Engineer: The target is the RutC family protein YoaB: MTIVRIDAEARWSDVVIHNNTLYYTGVPENLDADAFEQTANTLAQIDAVLEKQGSNKSSILDATIFLADKNDFAAMNKAWDAWVVAGHAPVRCTVQAGLMNPKYKVEIKIVAAV

The starting nanobody, numbered sequentially along its chain, is: QVQLVESGGGLVQPGGSLRLSCVASGFSDNSFLFAHLGWFRQAPGKEREGLSRISVLLPHLTSYSDSVKGRFTISRDNAKNTVYLQMNSLKPEDTAVYYCARIHRSKYGDTEKYYWGQGTQVTVSS

In silico complex, binder last:
């Protein structure tokens, strides 16, 4: 079984694939945007990553959402609810945490079937 | 190893237009995904200035510096691994060496890594 690593760095890989399972952590690219727009951006990145592997968001098994500010919960969910496929929501956990870039309002870690 | 090759520079009159191209090579299919591509310029005696960038993964996500916003447009051709800078309404102040860059963001830090092309000269004068 071959481990595939995409955009590997010395300390991390952006995507890892093994046993038809994809591991990815998305961070927003639009650093000056609010939590709604940063969540939408991060979810769009997830869609693009899965598509390149012949998969899609209905195959996401698990999503962990980190929010810098718990008061952004409703804004994050507004983007999530517009994006998630009815009947195909992953296992989800949302927590407040200090994120390592002060401009990140959201960070989303996923595990998906591919 | 990543190579970036700029082209399309030259001499142009004030008010004119140029289109710069940057061809990226040396990437694997899966090693370019999270980069941004950007255009920078450097006039003699000045620091290198960022002008525009585009997300590789999400090509509709673009940004511009205030000095070129509305006059310059960045775009990308995924099939050719090429990024373009359309420069309109050129001014003498736009005279510089223009550089394409691959920009790799660190997810755990504020410091970006830049991989530069060799540059192409743009001269705007009568």

Analyst: All structures and binding effects described here are computed predictions, not laboratory measurements.

Engineer: What does K107S/D110Q do to the nanobody?

Analyst: Predicted binding is much weaker. Binder K107 forms a salt bridge with target D14, hydrogen-bonds to the backbone of T25 and rests against V27, while binder D110 has no stable partner. The mutant cannot be placed reliably. Losing the long, charged lysine is the likelier cause, though the mutations are not separated.

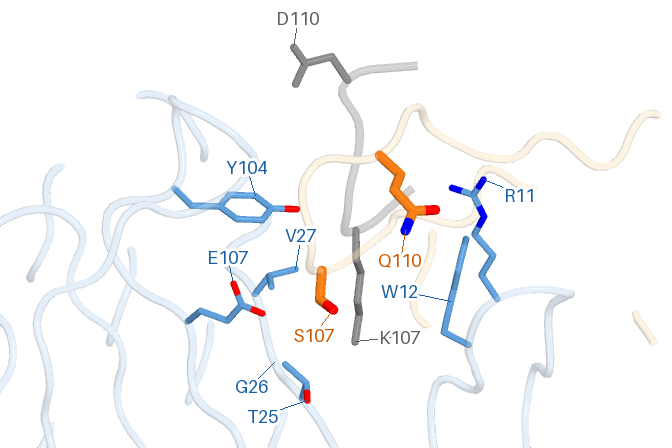
K107S/D110Q near target W12, T25 and V27, with old side chains gray, new ones orange and target residues blue. These views use one predicted model apiece and draw its polar contacts as dashes; some don't hold up in repeat predictions, and the text doesn't count them.

Engineer: Back on the starting design, what about S55H/K113E?

Analyst: It is predicted to be deleterious. Binder S55 hydrogen-bonds to target E29, and binder K113 pairs with target E9. Histidine may crowd the first site and glutamate may be repelled at the second, but the modelled pose is too uncertain to confirm either.

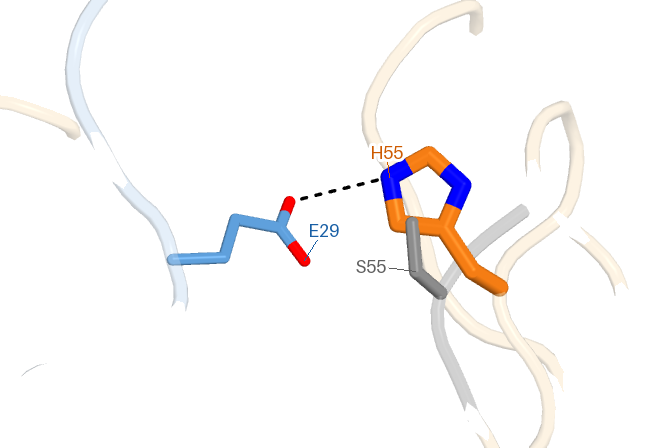
S55H beside target E29.

Engineer: And L33Y/L57Y/D110Q?

Analyst: This mutant is predicted to bind more weakly. Binder L33 lies against target K52 and makes a backbone hydrogen bond to D7, while binder L57 covers Q45 and A48 on a target helix. Tyrosines may be too bulky here, although no dependable pose shows where they go.

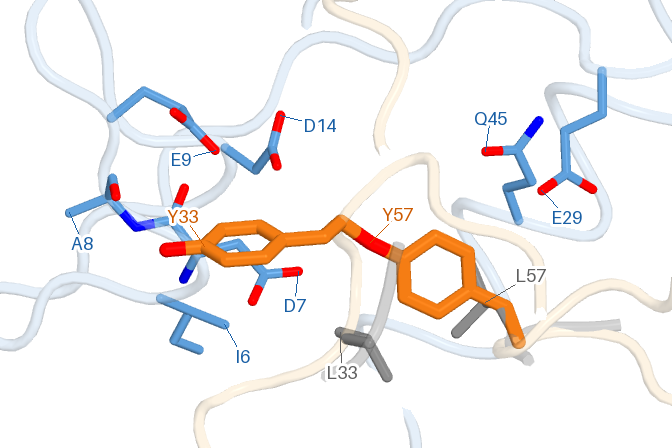
L33Y/L57Y laid onto the earlier design's pose, near target D7, D14 and Q45.

Engineer: How does L33S/H104R/S106D fare?

Analyst: It is predicted to be neutral, so the starting design stays. Binder R104 replaces histidine's hydrogen bond to target E9 with salt bridges to E9 and D14, and binder D106 settles against target W12. However, binder S33 only grazes target D7, and binder H36, L61 and R105 lose contacts with target E29. The gains and losses plausibly cancel.

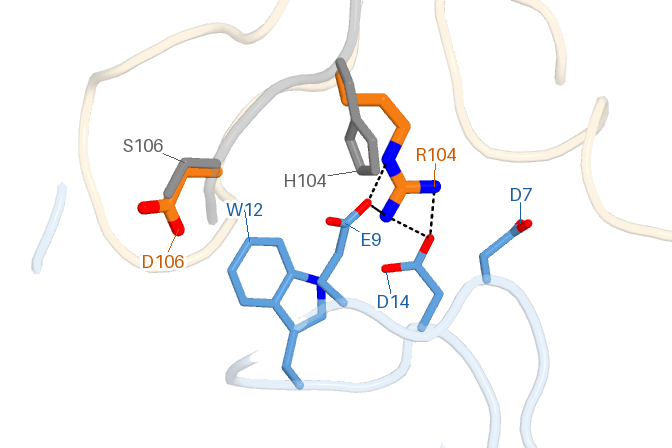
H104R/S106D with target D7, E9, W12 and D14.

Engineer: What happens with F32Y/H104K?

Analyst: Predicted binding is stronger, making this the best design so far. Binder Y32 keeps the backbone hydrogen bond to target D7 and adds packing against I6 and K52. Binder K104 trades histidine's contacts with target E9 for a salt bridge to D7, a natural match for this acidic patch. Binder L33 also shifts from target K52 onto D7, D14 and Y24, as binder F34 gives up packing on the first two. Either mutation could be responsible.

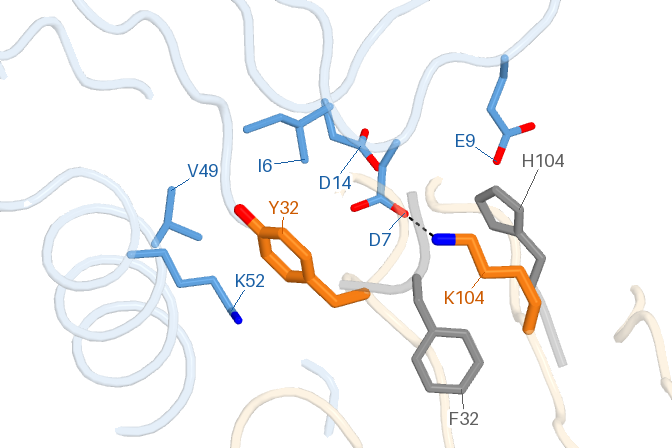
F32Y/H104K with target I6, D7, E9 and K52.

Engineer: Building on that, what about H36F/L61Y?

Analyst: The pair is predicted to boost binding and is carried forward. Binder H36 and L61 only brush target E29, whereas both new rings lie against it, with Y61 also reaching target N30. Binder S55 and R105 gain hydrogen bonds to target E29, though binder L33 loses some packing. The broader side chains seem to cover this target loop better.

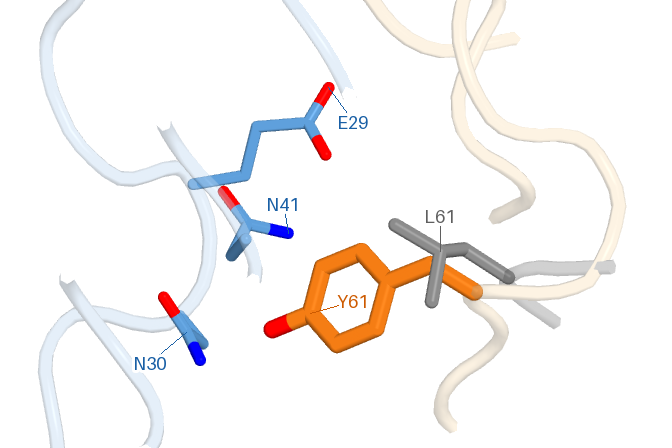
L61Y with target E29, N30 and N41.

Engineer: And adding S106D/T111S?

Analyst: That is predicted to be beneficial, and it becomes the best design so far. Local contacts do not explain why: binder residue 106 still just skims target W12 and Y104, and residue 111 has no lasting contact. The effect may be indirect, since binder N30 regains a backbone hydrogen bond with target D7 and binder L33 returns to target D7 and D14, while binder F34 and Y61 leave target E29.

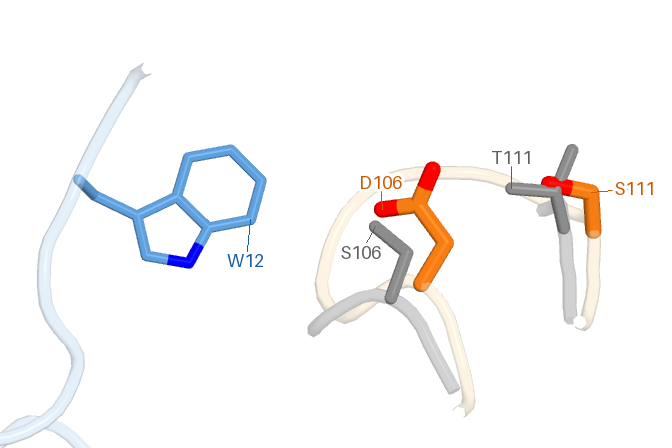
S106D/T111S near target W12.

Engineer: What does L33Y/F34L/L57D do from there?

Analyst: It is predicted to diminish binding. Binder Y33 reaches further, to target V15 and V49, and binder L34 keeps target V27 but loses D14. Binder D57 gains a salt bridge with target K52, yet both it and binder L58 lose their packing along target A44, Q45 and A48. A charge pair may not repay the loss of that nonpolar cover.

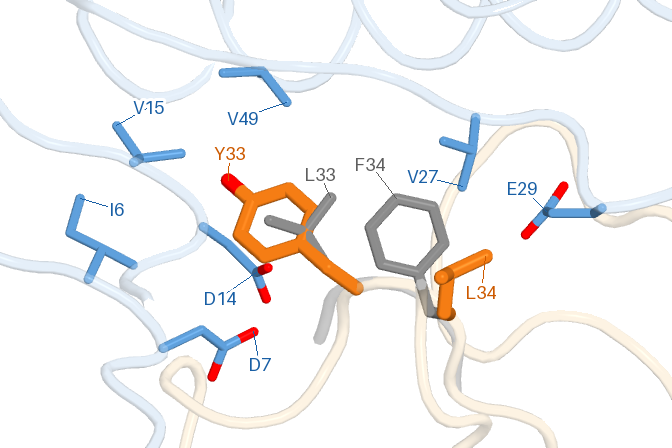
L33Y/F34L with target D14, V15, V27 and V49.

Engineer: How about R105K/Y108I?

Analyst: The mutant is predicted to bind far more weakly. Binder R105 hydrogen-bonds to the backbone of target E29 and leans on L31. Binder Y108 sits against target W12, M100 and E107, with a hydrogen bond to the last. Both replacements make only glancing contact, which suggests that charge alone at 105 and hydrophobicity alone at 108 cannot together stand in for those interactions.

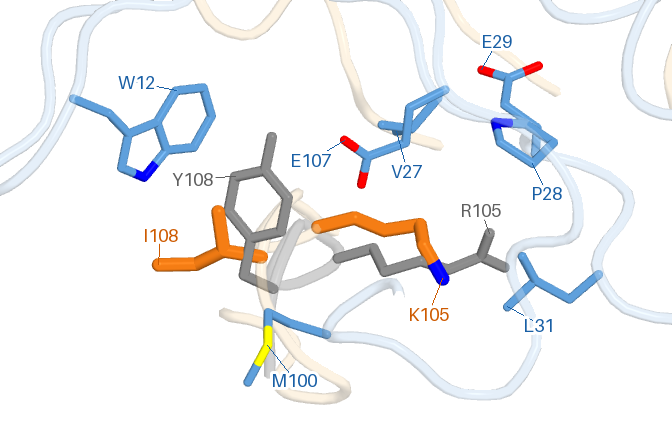
R105K/Y108I with target W12, E29, L31, M100 and E107.

Engineer: And L58Y/Y61F?

Analyst: That is predicted to be strongly deleterious. Binder L58 fits against target A44 and Q45, but tyrosine there hardly meets the target. At binder position 61, contact moves from target N41 to target N30. The helix surface may suit leucine better than a large ring, though the missing hydroxyl at 61 could also matter.

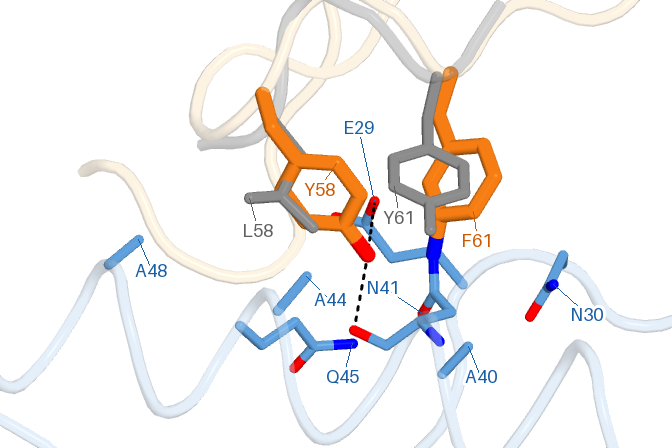
L58Y/Y61F with target N30, N41, A44 and Q45.

Engineer: What comes of Y32M/F36H?

Analyst: Predicted binding is far weaker. Binder M32 loses tyrosine's packing against target I6 and K52 and its backbone hydrogen bond to D7. Binder H36 scarcely reaches target E29, and binder L33 and R105 lose contacts too. This undoes contacts gained earlier, suggesting that one or both rings help seat the loop.

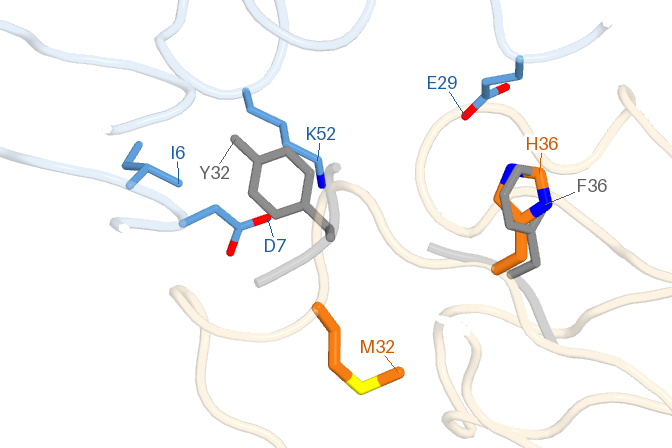
Y32M/F36H with target I6, D7, E29 and K52.

Engineer: What about L33H/K107F?

Analyst: It is predicted to bind more weakly. Binder H33 hydrogen-bonds to target D14 but lets go of D7 and Y24. Binder F107 retains packing against target W12 and V27, yet cannot form lysine's salt bridge with D14. Binder K104 also loses its bridge to target D7. Filling the space is probably not enough in this acidic region.

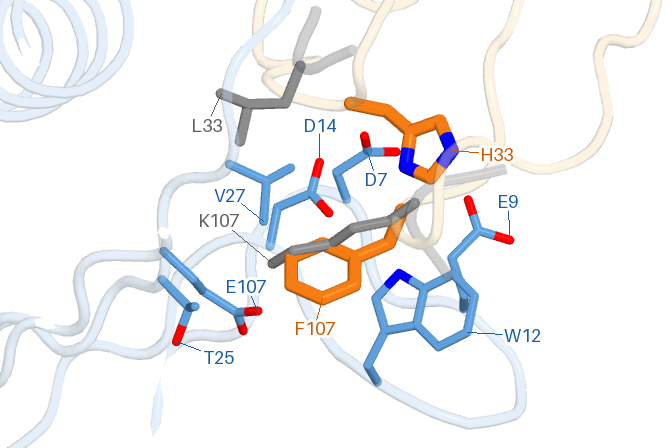
L33H/K107F with target D7, W12, D14 and V27.

Engineer: How does L33G/G109E turn out?

Analyst: Predicted binding is weaker. Binder G33 keeps the backbone hydrogen bond to target D7 but has no side chain to lay against D7, D14 and Y24. Binder E109 gains a salt bridge with target R11, and binder Y32 finds new contacts, apparently without making up the difference.

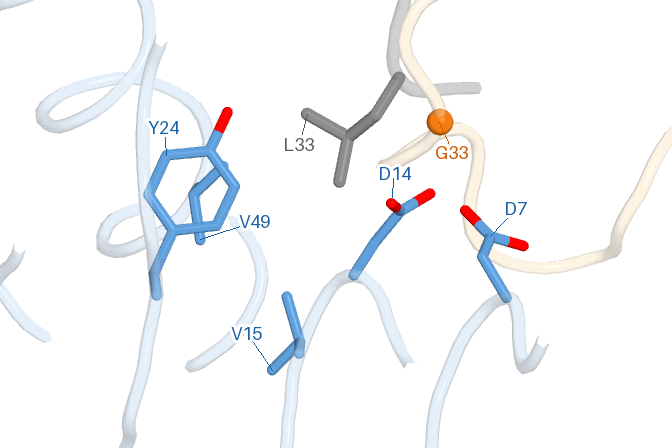
L33G with target D7, D14 and Y24.

Engineer: And S55Y/L58F?

Analyst: These are predicted to diminish binding sharply, and no trustworthy pose emerges. Binder S55 normally hydrogen-bonds to target E29, with binder L58 against target A44 and Q45. Earlier mutants with rings at either position also did poorly, so limited room is a reasonable inference.

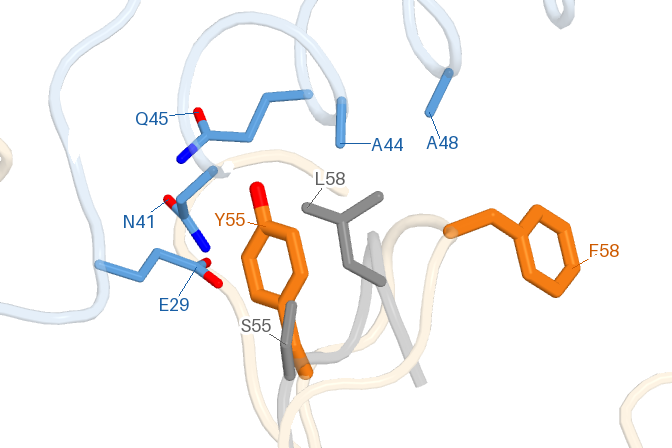
S55Y/L58F with target E29, A44 and Q45.

Engineer: What is the effect of F34V/K107Q/Y108R?

Analyst: It is predicted to be highly deleterious. Binder V34 falls away from target D14 and V27, and binder Q107 loses the salt bridge to target D14, keeping only faint contacts. Binder R108 gives up tyrosine's packing and hydrogen bond and sits near target R11, where like charges probably repel. All three may contribute.

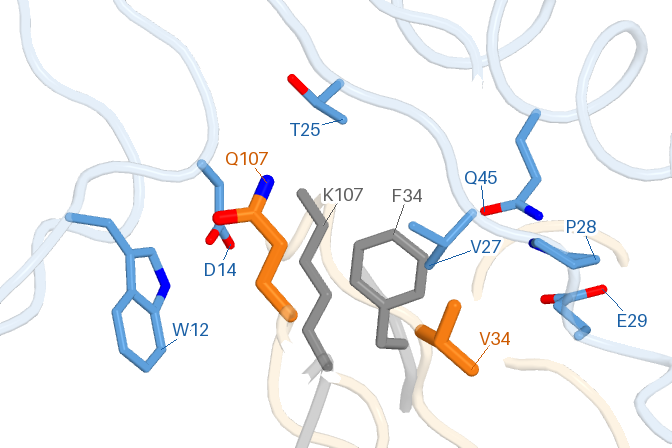
F34V/K107Q with target W12, D14, V27 and Q45.

Engineer: What about L33V/D106T?

Analyst: The mutant is predicted to bind much more weakly. Binder V33 holds the backbone hydrogen bond to target D7 but loses leucine's packing against D7, D14 and Y24, perhaps because it is shorter and branches nearer the backbone. Binder residue 106 is marginal in both forms, so its contacts do not reveal its share.

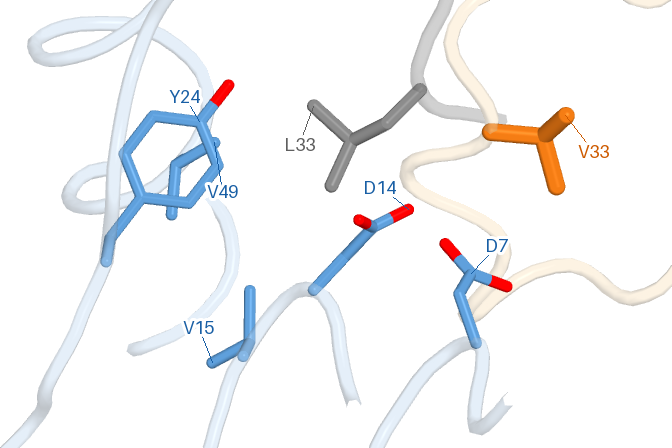
L33V with target D7, D14 and Y24.

Engineer: How does F34L/A35T/G109S fare?

Analyst: It is predicted to bind more tightly and becomes the best design so far. Binder L34 keeps target V27 and exchanges D14 for E29, while binder L57 adds contact with target K52. Binder T35 and S109 have no consistent partners, and binder K104 loses a salt bridge to target E9. Leucine may fit this loop better, but F34L also appeared in a deleterious mutant, and the contacts do not settle the credit.

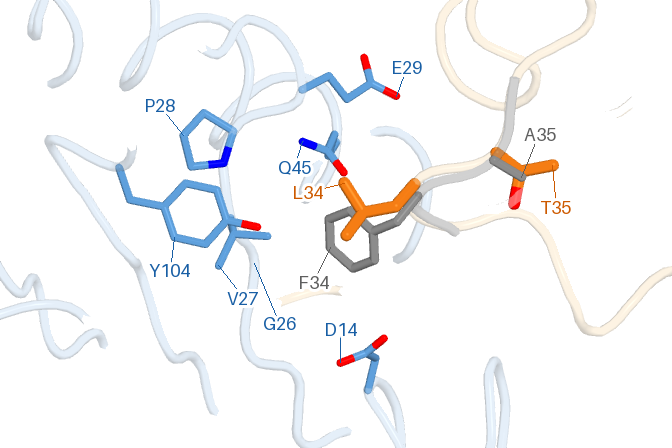
F34L/A35T with target D14, V27 and E29.

Engineer: And L33M/K107T on top of that?

Analyst: It is predicted to diminish binding. Binder M33 contacts target D14 and V27 but loses D7 and Y24. Binder T107 keeps target V27 and the backbone hydrogen bond to target Y104, while losing W12 and the D14 salt bridge. Binder N30 and K104 also release target D7, so both loops appear less well anchored.

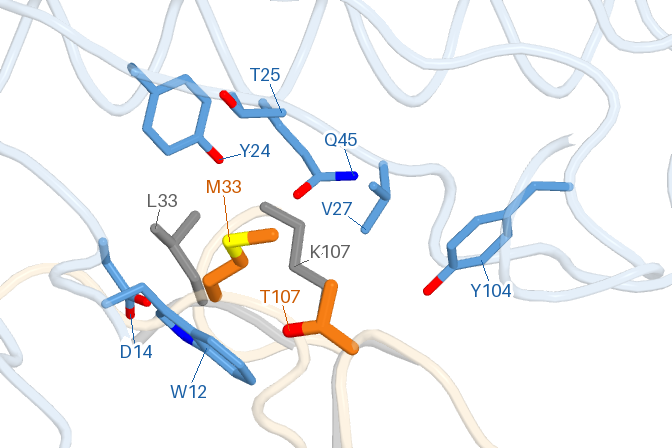
L33M/K107T with target W12, D14, Y24 and V27.

Engineer: Which design is best overall?

Analyst: The one carrying F32Y/F34L/A35T/H36F/L61Y/H104K/S106D/G109S/T111S. Its predicted binding is far stronger than the starting design's, and its interface is modelled with confidence. Its sequence is: QVQLVESGGGLVQPGGSLRLSCVASGFSDNSYLLTFLGWFRQAPGKEREGLSRISVLLPHYTSYSDSVKGRFTISRDNAKNTVYLQMNSLKPEDTAVYYCARIKRDKYSDSEKYYWGQGTQVTVSS

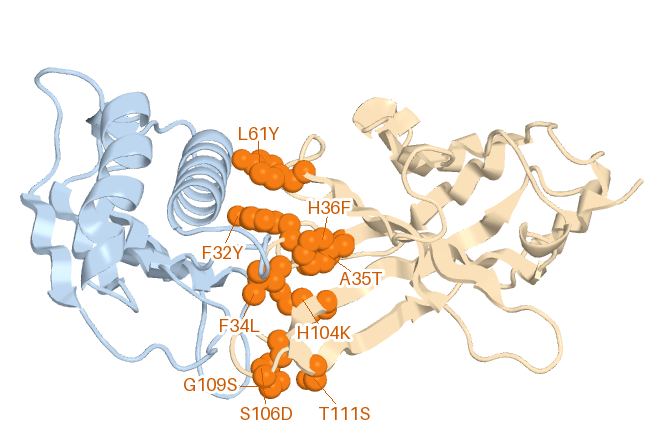
The final complex, with the target pale blue, the binder pale orange and side chains that differ from the start as orange spheres.

Engineer: What does this target want from a binder?

Analyst: The predictions favor positive charge facing the target's acidic patch, with binder K104 on target D7 and binder K107 on target D14. Around these they favor close packing: binder Y32 on target I6 and K52, binder L33 on target D7, D14 and Y24, and binder Y108 on target W12 and M100, with a hydrogen bond to E107. Target E29 takes nonpolar cover from binder L34 and F36 and hydrogen bonds from binder S55 and R105. The target helix from N41 to K52 suits binder Y61 and leucines at 57 and 58.

Because the mutations came in groups, individual preferences remain inferences. With that caution, the predictions argue against removing the binder's lysine at 107, putting rings at 55 or 58, and replacing L57 or Y108. They also favor keeping binder L33, whose replacement was tolerated only in an early mutant that gained salt bridges elsewhere. In later mutants, a new salt bridge did not offset the loss of established packing.